# Editing an antibody Fv against a DUF2384 domain-containing protein

The starting design is an antibody Fv that sits across several helices and a loop of a DUF2384 domain-containing protein from Bacteroidota. All structures and outcomes described here are computed, and none is measured. Residues are numbered sequentially along each chain.

Target: MADGLIQEIRDKWLQIIAFVEERFDKKPDLNAILFLIGVRELGELRDTPFSKEEKVHLMHIATCKILSYSGYYEHVGSDQNGWPAWENIIPLPNLGYLEQENLMRQHIVEYFEYEEIIQFH

Starting design: VH: QVQLVQSGAEVKKPGASVKVSCKASGYTFTIYRSNWMRQAPGQGLEWMGWINSNSGGTTYADKFQGRVTFTLDTSISTAYMELSRLRSDDTAVYYCARLPFFFYDLGLSKWGQGTLVTVSS VL: DVVMTQSPLSLPVTLGQPASISCRSSQSLLSSFGNNFLHWYLQKPGQSPQLLIYLASNLAWGVPDRFSGSGSGTDFTLKISRVEAEDVGVYYCMQIAYGPLTFGQGTKLEIK

Heavy-chain CDR-H3 presents a run of aromatic residues: Phe101 meets target Leu92, while Phe102, Phe103 and Tyr104 lie against a surface that includes target Leu30, Met59, His60 and Met104. CDR-H2 borders the target loop around Asn94. The light chain gathers around target Tyr97, Leu98 and Glu101, extending to Trp13 and Arg105. This design is the first incumbent, the best so far, from which candidates are made and against which they are judged.

## Heavy-chain W50H/N54Q

With W50H/N54Q in CDR-H2, the candidate is predicted to bind more weakly. Trp50 covers target Asn94 and Leu95, whereas the smaller histidine only grazes Asn94. Gln54 gains a hydrogen bond to target Asn88. Lost packing may outweigh that gain, although the two edits cannot be separated.

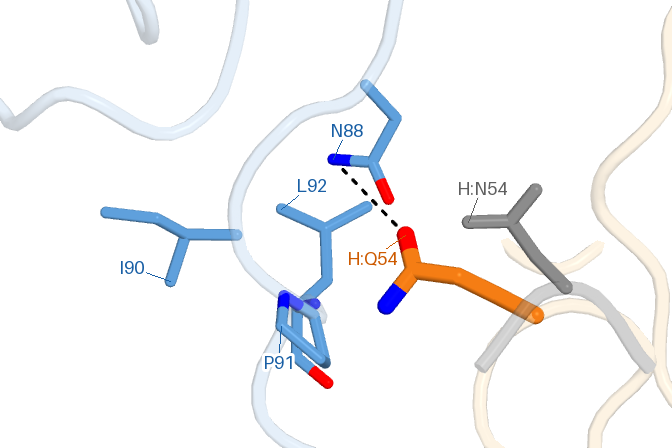
Heavy-chain N54Q beside target Asn88, Ile90, Pro91 and Leu92, with the old side chain gray, the new one orange and target residues blue. Here and below, any dashes link polar atoms that lie close in one sampled model; only those that persist from model to model count as bonds in the text.

## Light-chain A97Y/Y98F

The CDR-L3 pair A97Y/Y98F leaves computed binding about level, and the incumbent stays. The new tyrosine still touches target Leu98 but lacks alanine's backbone hydrogen bonds to target Tyr97 and Leu98. Phe98 gives up its predecessor's packing against target Leu98 and Glu99. A new hydrogen bond from heavy-chain Asn54 to the backbone of target Leu92 may partly compensate.

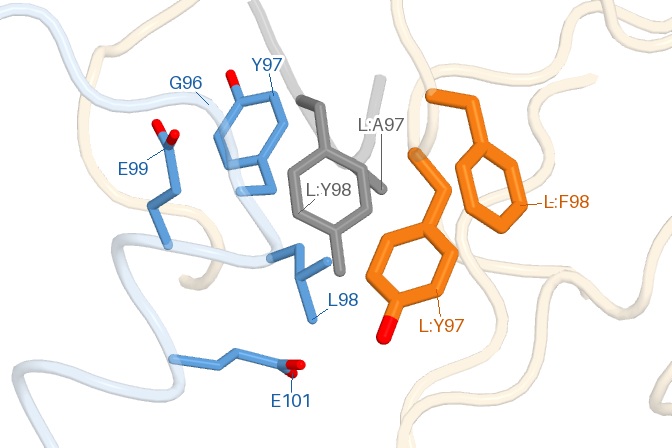
Light-chain A97Y/Y98F with target Gly96, Tyr97, Leu98, Glu99 and Glu101.

## Light-chain A97Y/Y98I

A97Y/Y98I is predicted to diminish binding. Both positions originally touch target Leu98, and neither now holds a stable contact. Only isoleucine in place of phenylalanine distinguishes this candidate from the previous one, suggesting that a β-branched side chain fits poorly beside the new tyrosine.

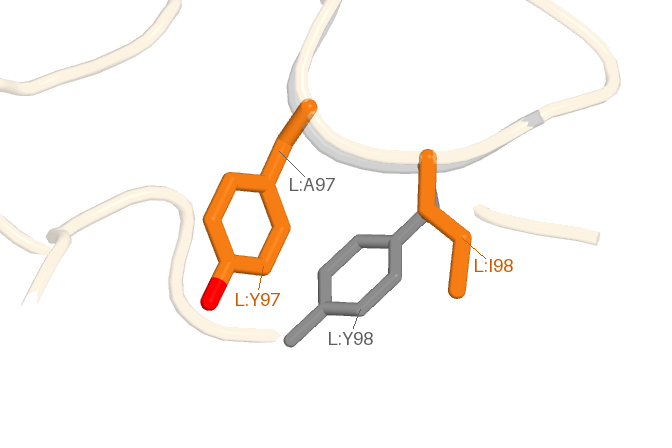
Light-chain A97Y/Y98I, with the old binder superposed on the new pose and no target residue near enough to draw.

## Heavy-chain I31N/F102P

Computed binding goes down with I31N/F102P. Position 31 of CDR-H1 remains marginal to the interface, but Pro102 abandons phenylalanine's packing against target His60, Thr63 and Met104. Proline removes the aromatic ring and constrains the CDR-H3 backbone, making it the likelier, though unisolated, cause.

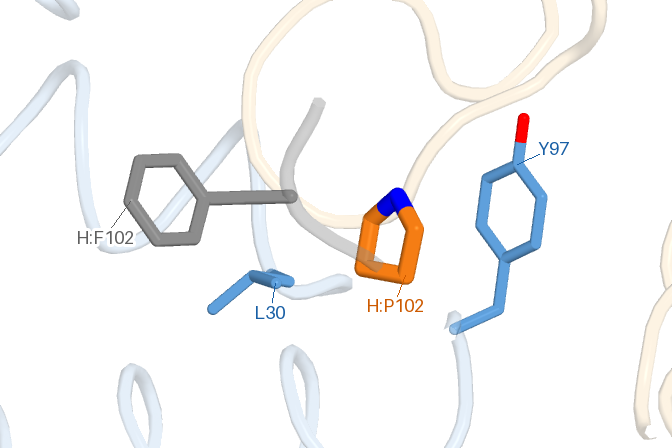
Heavy-chain F102P with target Leu30 and Tyr97, the old binder superposed on the new pose.

## Light-chain N35T

N35T in CDR-L1 makes little difference to predicted binding and is not retained. Asparagine donates a hydrogen bond to target Glu101, which threonine scarcely reaches. The bond appears dispensable, perhaps because light-chain Ser31 also engages that carboxylate.

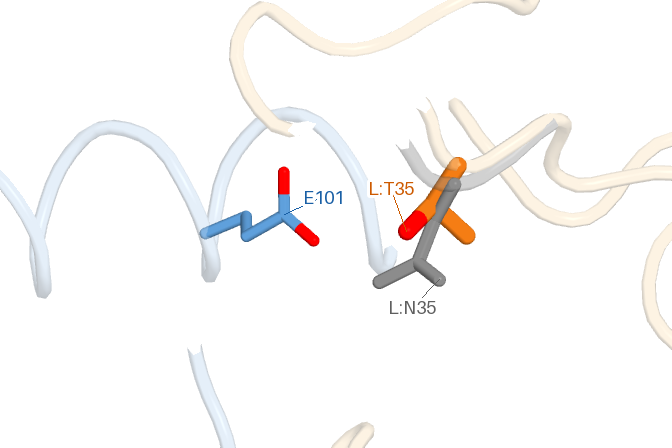
Light-chain N35T beside target Glu101.

## Heavy-chain F101K / light-chain F37M

Combining heavy-chain F101K with light-chain F37M is predicted to destabilize the complex severely. Lys101 keeps the backbone hydrogen bond to target Gln100 but loses the hydrophobic contact with target Leu92. Met37 still reaches target Tyr97, Leu98 and Glu101, although neighbouring light-chain Ser31 and Asn35 lose packing. Both edits exchange a rigid ring for a flexible chain, and either could be responsible.

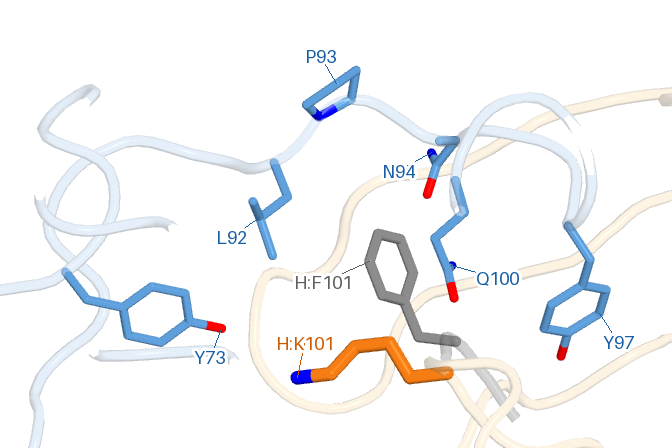
Heavy-chain F101K among target residues including Tyr73, Leu92, Tyr97 and Gln100.

## Heavy-chain L99V / light-chain F33R

The candidate carrying heavy-chain L99V and light-chain F33R is expected to be a much weaker binder. In the incumbent, Leu99 of CDR-H3 only brushes target Tyr97, while Phe33 of CDR-L1 rests against target Trp13, Leu30, Glu101 and Arg105. The candidate cannot be placed reliably, so its contacts are unknown. Repulsion from target Arg105 and altered support for CDR-H3 are both conjectures.

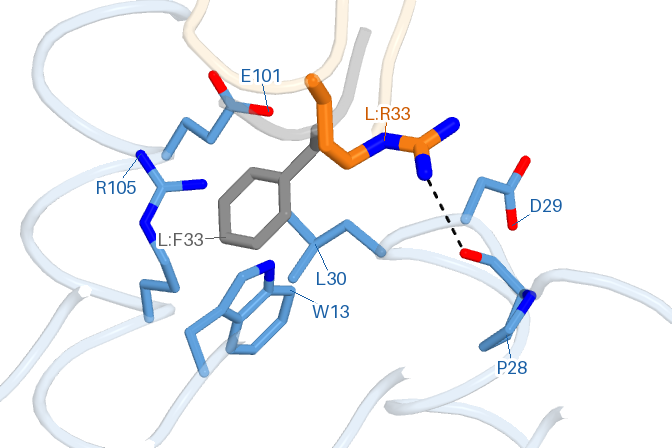
Light-chain F33R with target residues including Trp13, Leu30, Glu101 and Arg105.

## Heavy-chain P100V / light-chain S31T

With heavy-chain P100V and light-chain S31T, computed binding drops sharply. The Pro100 backbone originally hydrogen-bonds to target Tyr97, and Ser31 lies against target Leu98 while bonding to Glu101. No dependable pose emerges after the edits. Valine might loosen CDR-H3, or threonine's extra methyl might crowd the serine site.

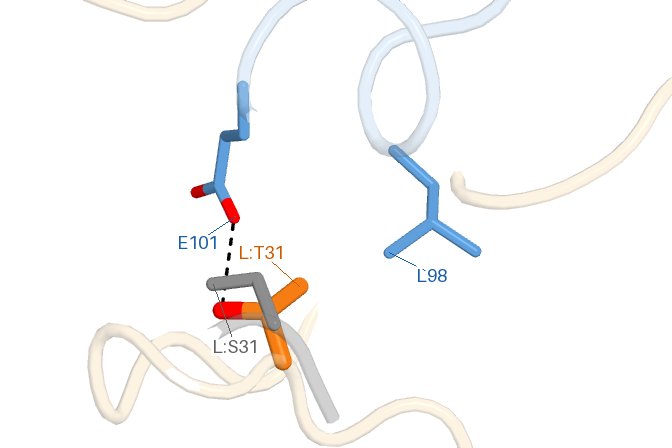
Light-chain S31T with target Leu98 and Glu101.

## Light-chain Y98E

Y98E is predicted to bind about as tightly as the incumbent, which remains in place. Glutamate loses tyrosine's contacts with target Leu98 and Glu99, while heavy-chain Asn54 and Tyr104 gain hydrogen bonds elsewhere. An aromatic ring therefore seems unnecessary here, and its absence alone is unlikely to explain the isoleucine result.

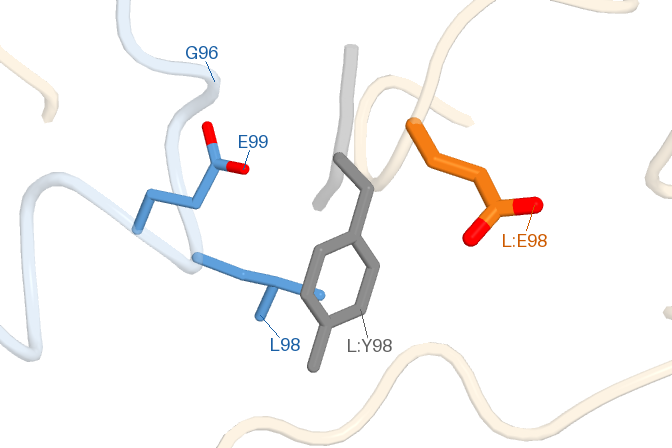
Light-chain Y98E near target Gly96, Leu98 and Glu99.

## Heavy-chain G57R / light-chain S31F

Heavy-chain G57R together with light-chain S31F is predicted to diminish binding greatly. Both replace small hydrogen-bonding residues: Gly57 of CDR-H2 engages target Asn94 through its backbone, and Ser31 engages target Glu101. Phenylalanine lacks serine's hydroxyl, and either bulky replacement could clash, but the modelled pose is too uncertain to tell.

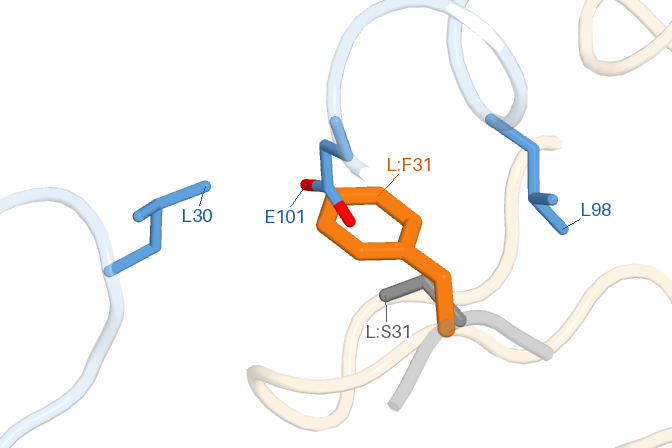
Light-chain S31F superposed on the earlier design's pose, with target Leu30, Leu98 and Glu101.

## Heavy-chain N52R

The CDR-H2 edit N52R is expected to give a weaker binder. Asparagine only skims target Leu92 and Asn94, whereas arginine bonds to the backbone of the former and lies against the latter. These gains do not explain the outcome, although heavy-chain Trp50 loses contact with target Leu95, hinting at local crowding.

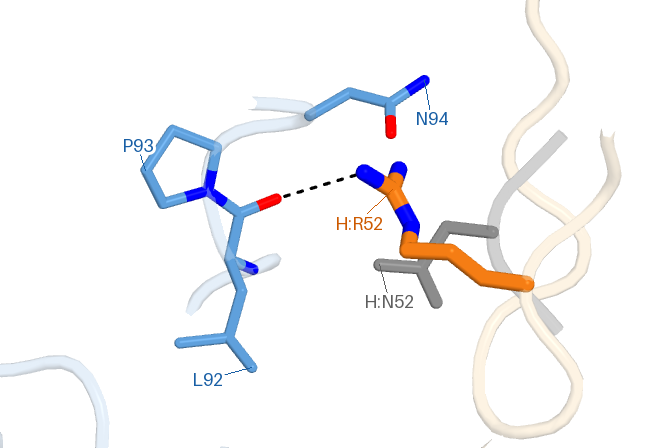
Heavy-chain N52R beside target Leu92, Pro93 and Asn94.

## Heavy-chain I31Y/N54E

With I31Y/N54E, the candidate is predicted to bind more tightly and becomes the incumbent. Neither original residue makes more than glancing contact. Now Tyr31 rests against target His60, while Glu54 hydrogen-bonds to target His60 and Tyr73. A broad ring and a longer hydrogen-bond acceptor plausibly suit this polar, aromatic patch, though neither edit can be credited alone. Both are carried forward.

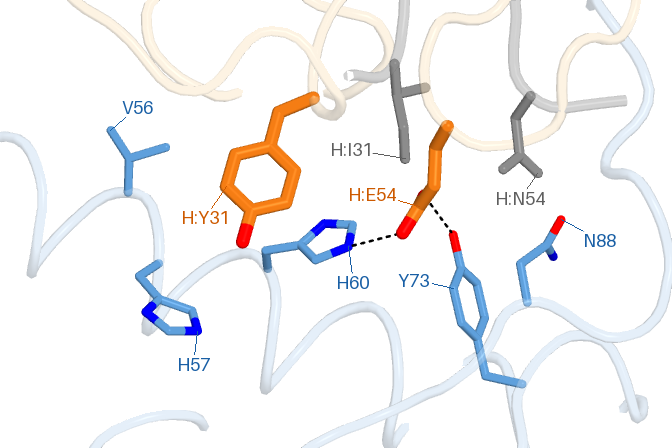
Heavy-chain I31Y/N54E with target Val56, His57, His60, Tyr73 and Asn88.

## Heavy-chain Y104M / light-chain I96W

Pairing heavy-chain Y104M with light-chain I96W is predicted to destabilize the complex relative to the new incumbent. Tyr104 lies against target Leu34, Val56, Met59 and His60, and hydrogen-bonds to His60, Thr63 and the Met59 backbone. Methionine trades this network for contact with target Asn31. In CDR-L3, Trp96 preserves isoleucine's interactions with target Tyr97 and adds Gly96, so the missing tyrosine is the more probable cause.

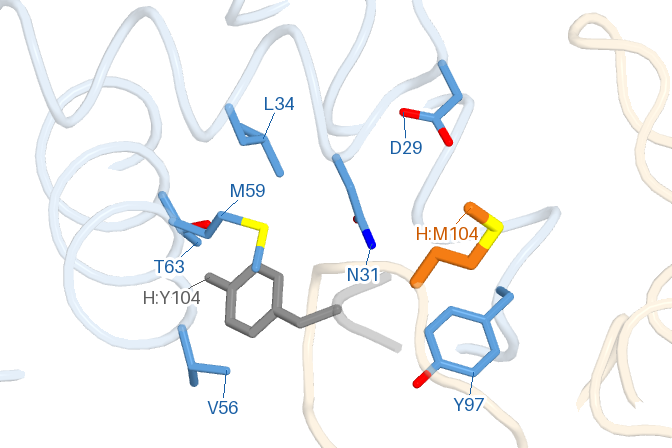
Heavy-chain Y104M among target residues including Asn31, Leu34, Val56, Met59 and Thr63.

## Light-chain F33Y

Computed binding is essentially unchanged by F33Y, which is not adopted. Tyrosine keeps the contacts with target Trp13, Glu101 and Arg105 but loses those that the incumbent's phenylalanine makes with target Ile9, Arg10 and Asn102. The lost contacts apparently contribute little.

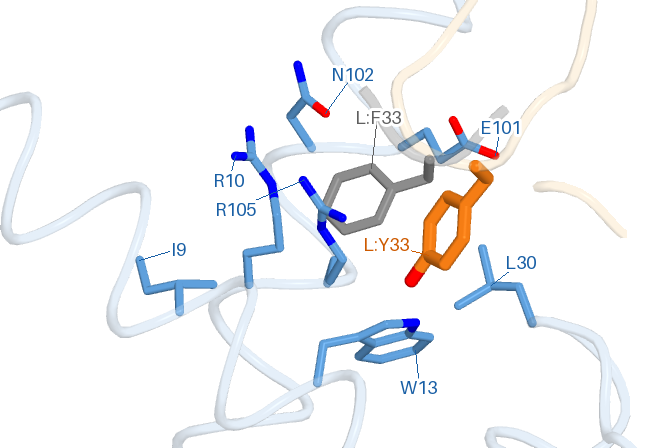
Light-chain F33Y among target residues including Ile9, Arg10, Trp13, Glu101 and Arg105.

## Light-chain F37V

The CDR-L1 candidate F37V is predicted to bind far more weakly. Phenylalanine spans target Tyr97, Leu98 and Glu101, whereas valine reaches only Tyr97. Heavy-chain Pro100 also loses its hydrogen bond to target Tyr97, and heavy-chain Phe101 parts from target Leu92. Because this is a single edit, it suggests that the ring both fills the site and helps seat CDR-H3.

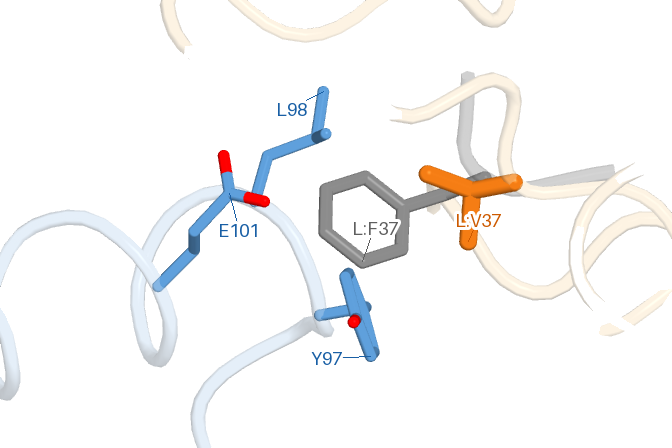
Light-chain F37V facing target Tyr97, Leu98 and Glu101.

## Heavy-chain F101Y / light-chain F33Q

Heavy-chain F101Y with light-chain F33Q is predicted to neither boost nor diminish binding appreciably, so the incumbent stands. Tyr101 retains the contact with target Leu92 and adds a hydrogen bond to the backbone of target Pro93. Gln33 covers less than phenylalanine, keeping target Trp13 and Glu101. Both edits may be tolerated, or a gain may offset a loss.

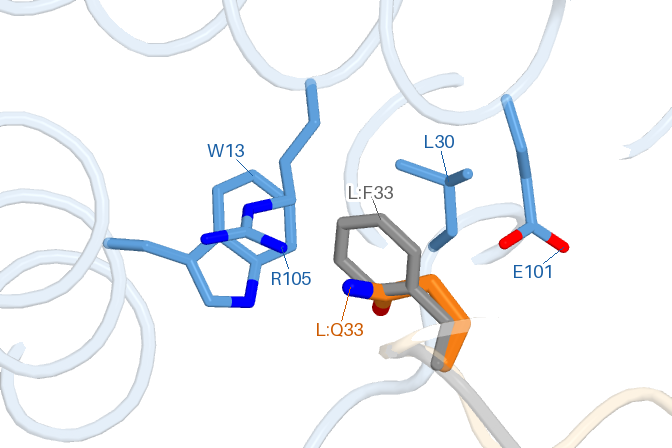
Light-chain F33Q with target Trp13, Leu30, Glu101 and Arg105, the old binder superposed on the new pose.

## Light-chain G99L

G99L in CDR-L3 is predicted to boost binding and is retained. Glycine hardly reaches target Gly96, whereas leucine lies along target Asn94, Leu95 and Gly96. Filling the space beside this loop appears to outweigh losses elsewhere, including the hydrogen bonds from heavy-chain Arg33 to target Leu95 and from heavy-chain Phe101 to target Gln100.

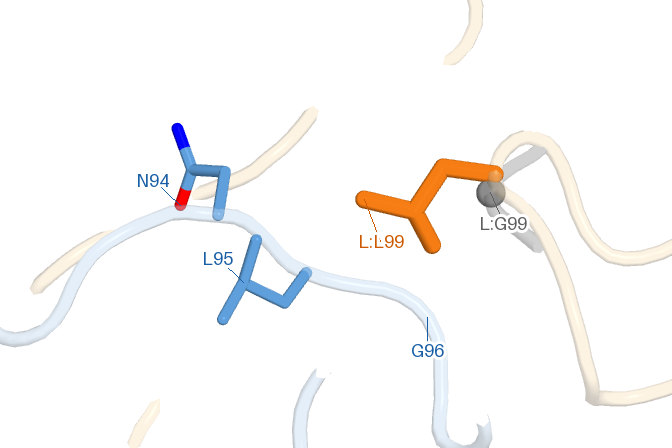
Light-chain G99L alongside target Asn94, Leu95 and Gly96.

## Heavy-chain I31Y/N54E with light-chain G99L

The best design overall combines heavy-chain I31Y/N54E and light-chain G99L. Its interface is modelled with confidence, and it is expected to be a much stronger binder than the starting design.

Final design: VH: QVQLVQSGAEVKKPGASVKVSCKASGYTFTYYRSNWMRQAPGQGLEWMGWINSESGGTTYADKFQGRVTFTLDTSISTAYMELSRLRSDDTAVYYCARLPFFFYDLGLSKWGQGTLVTVSS VL: DVVMTQSPLSLPVTLGQPASISCRSSQSLLSSFGNNFLHWYLQKPGQSPQLLIYLASNLAWGVPDRFSGSGSGTDFTLKISRVEAEDVGVYYCMQIAYLPLTFGQGTKLEIK

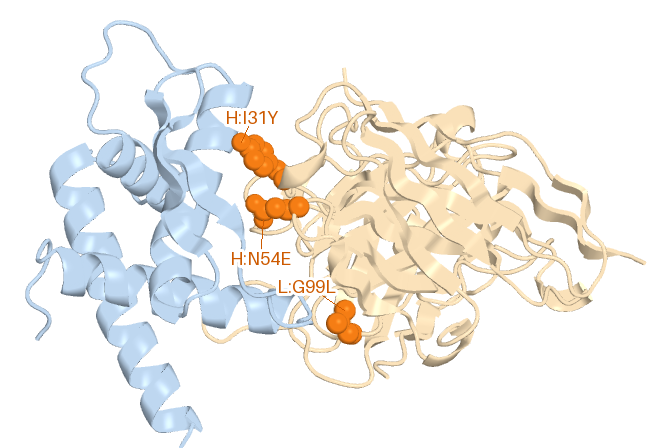
The final complex, with the target pale blue, the binder pale orange and the side chains that differ from the start as orange spheres.

The predictions favor an aromatic core with added contact at its margins. The clearest requirement is light-chain Phe37 against target Tyr97, Leu98 and Glu101. Paired edits also support rings at heavy-chain positions 101, 102 and 104, facing target Leu92 and the helical surface around Met59 and Thr63. At the margins, the favored additions are heavy-chain Tyr31 and Glu54 together at target His60 and Tyr73, and hydrophobic light-chain Leu99 along the target's Asn94 loop. Light-chain positions 33, 35 and 98 accept some polar replacements without predicted gain.

The same predictions argue against shrinking the core rings or placing arginine at heavy-chain position 52, despite the contacts it adds. More tentatively, because these residues change only in pairs, they favor keeping heavy-chain Trp50, Gly57 and Pro100, along with the small light-chain Ser31 whose hydroxyl meets target Glu101.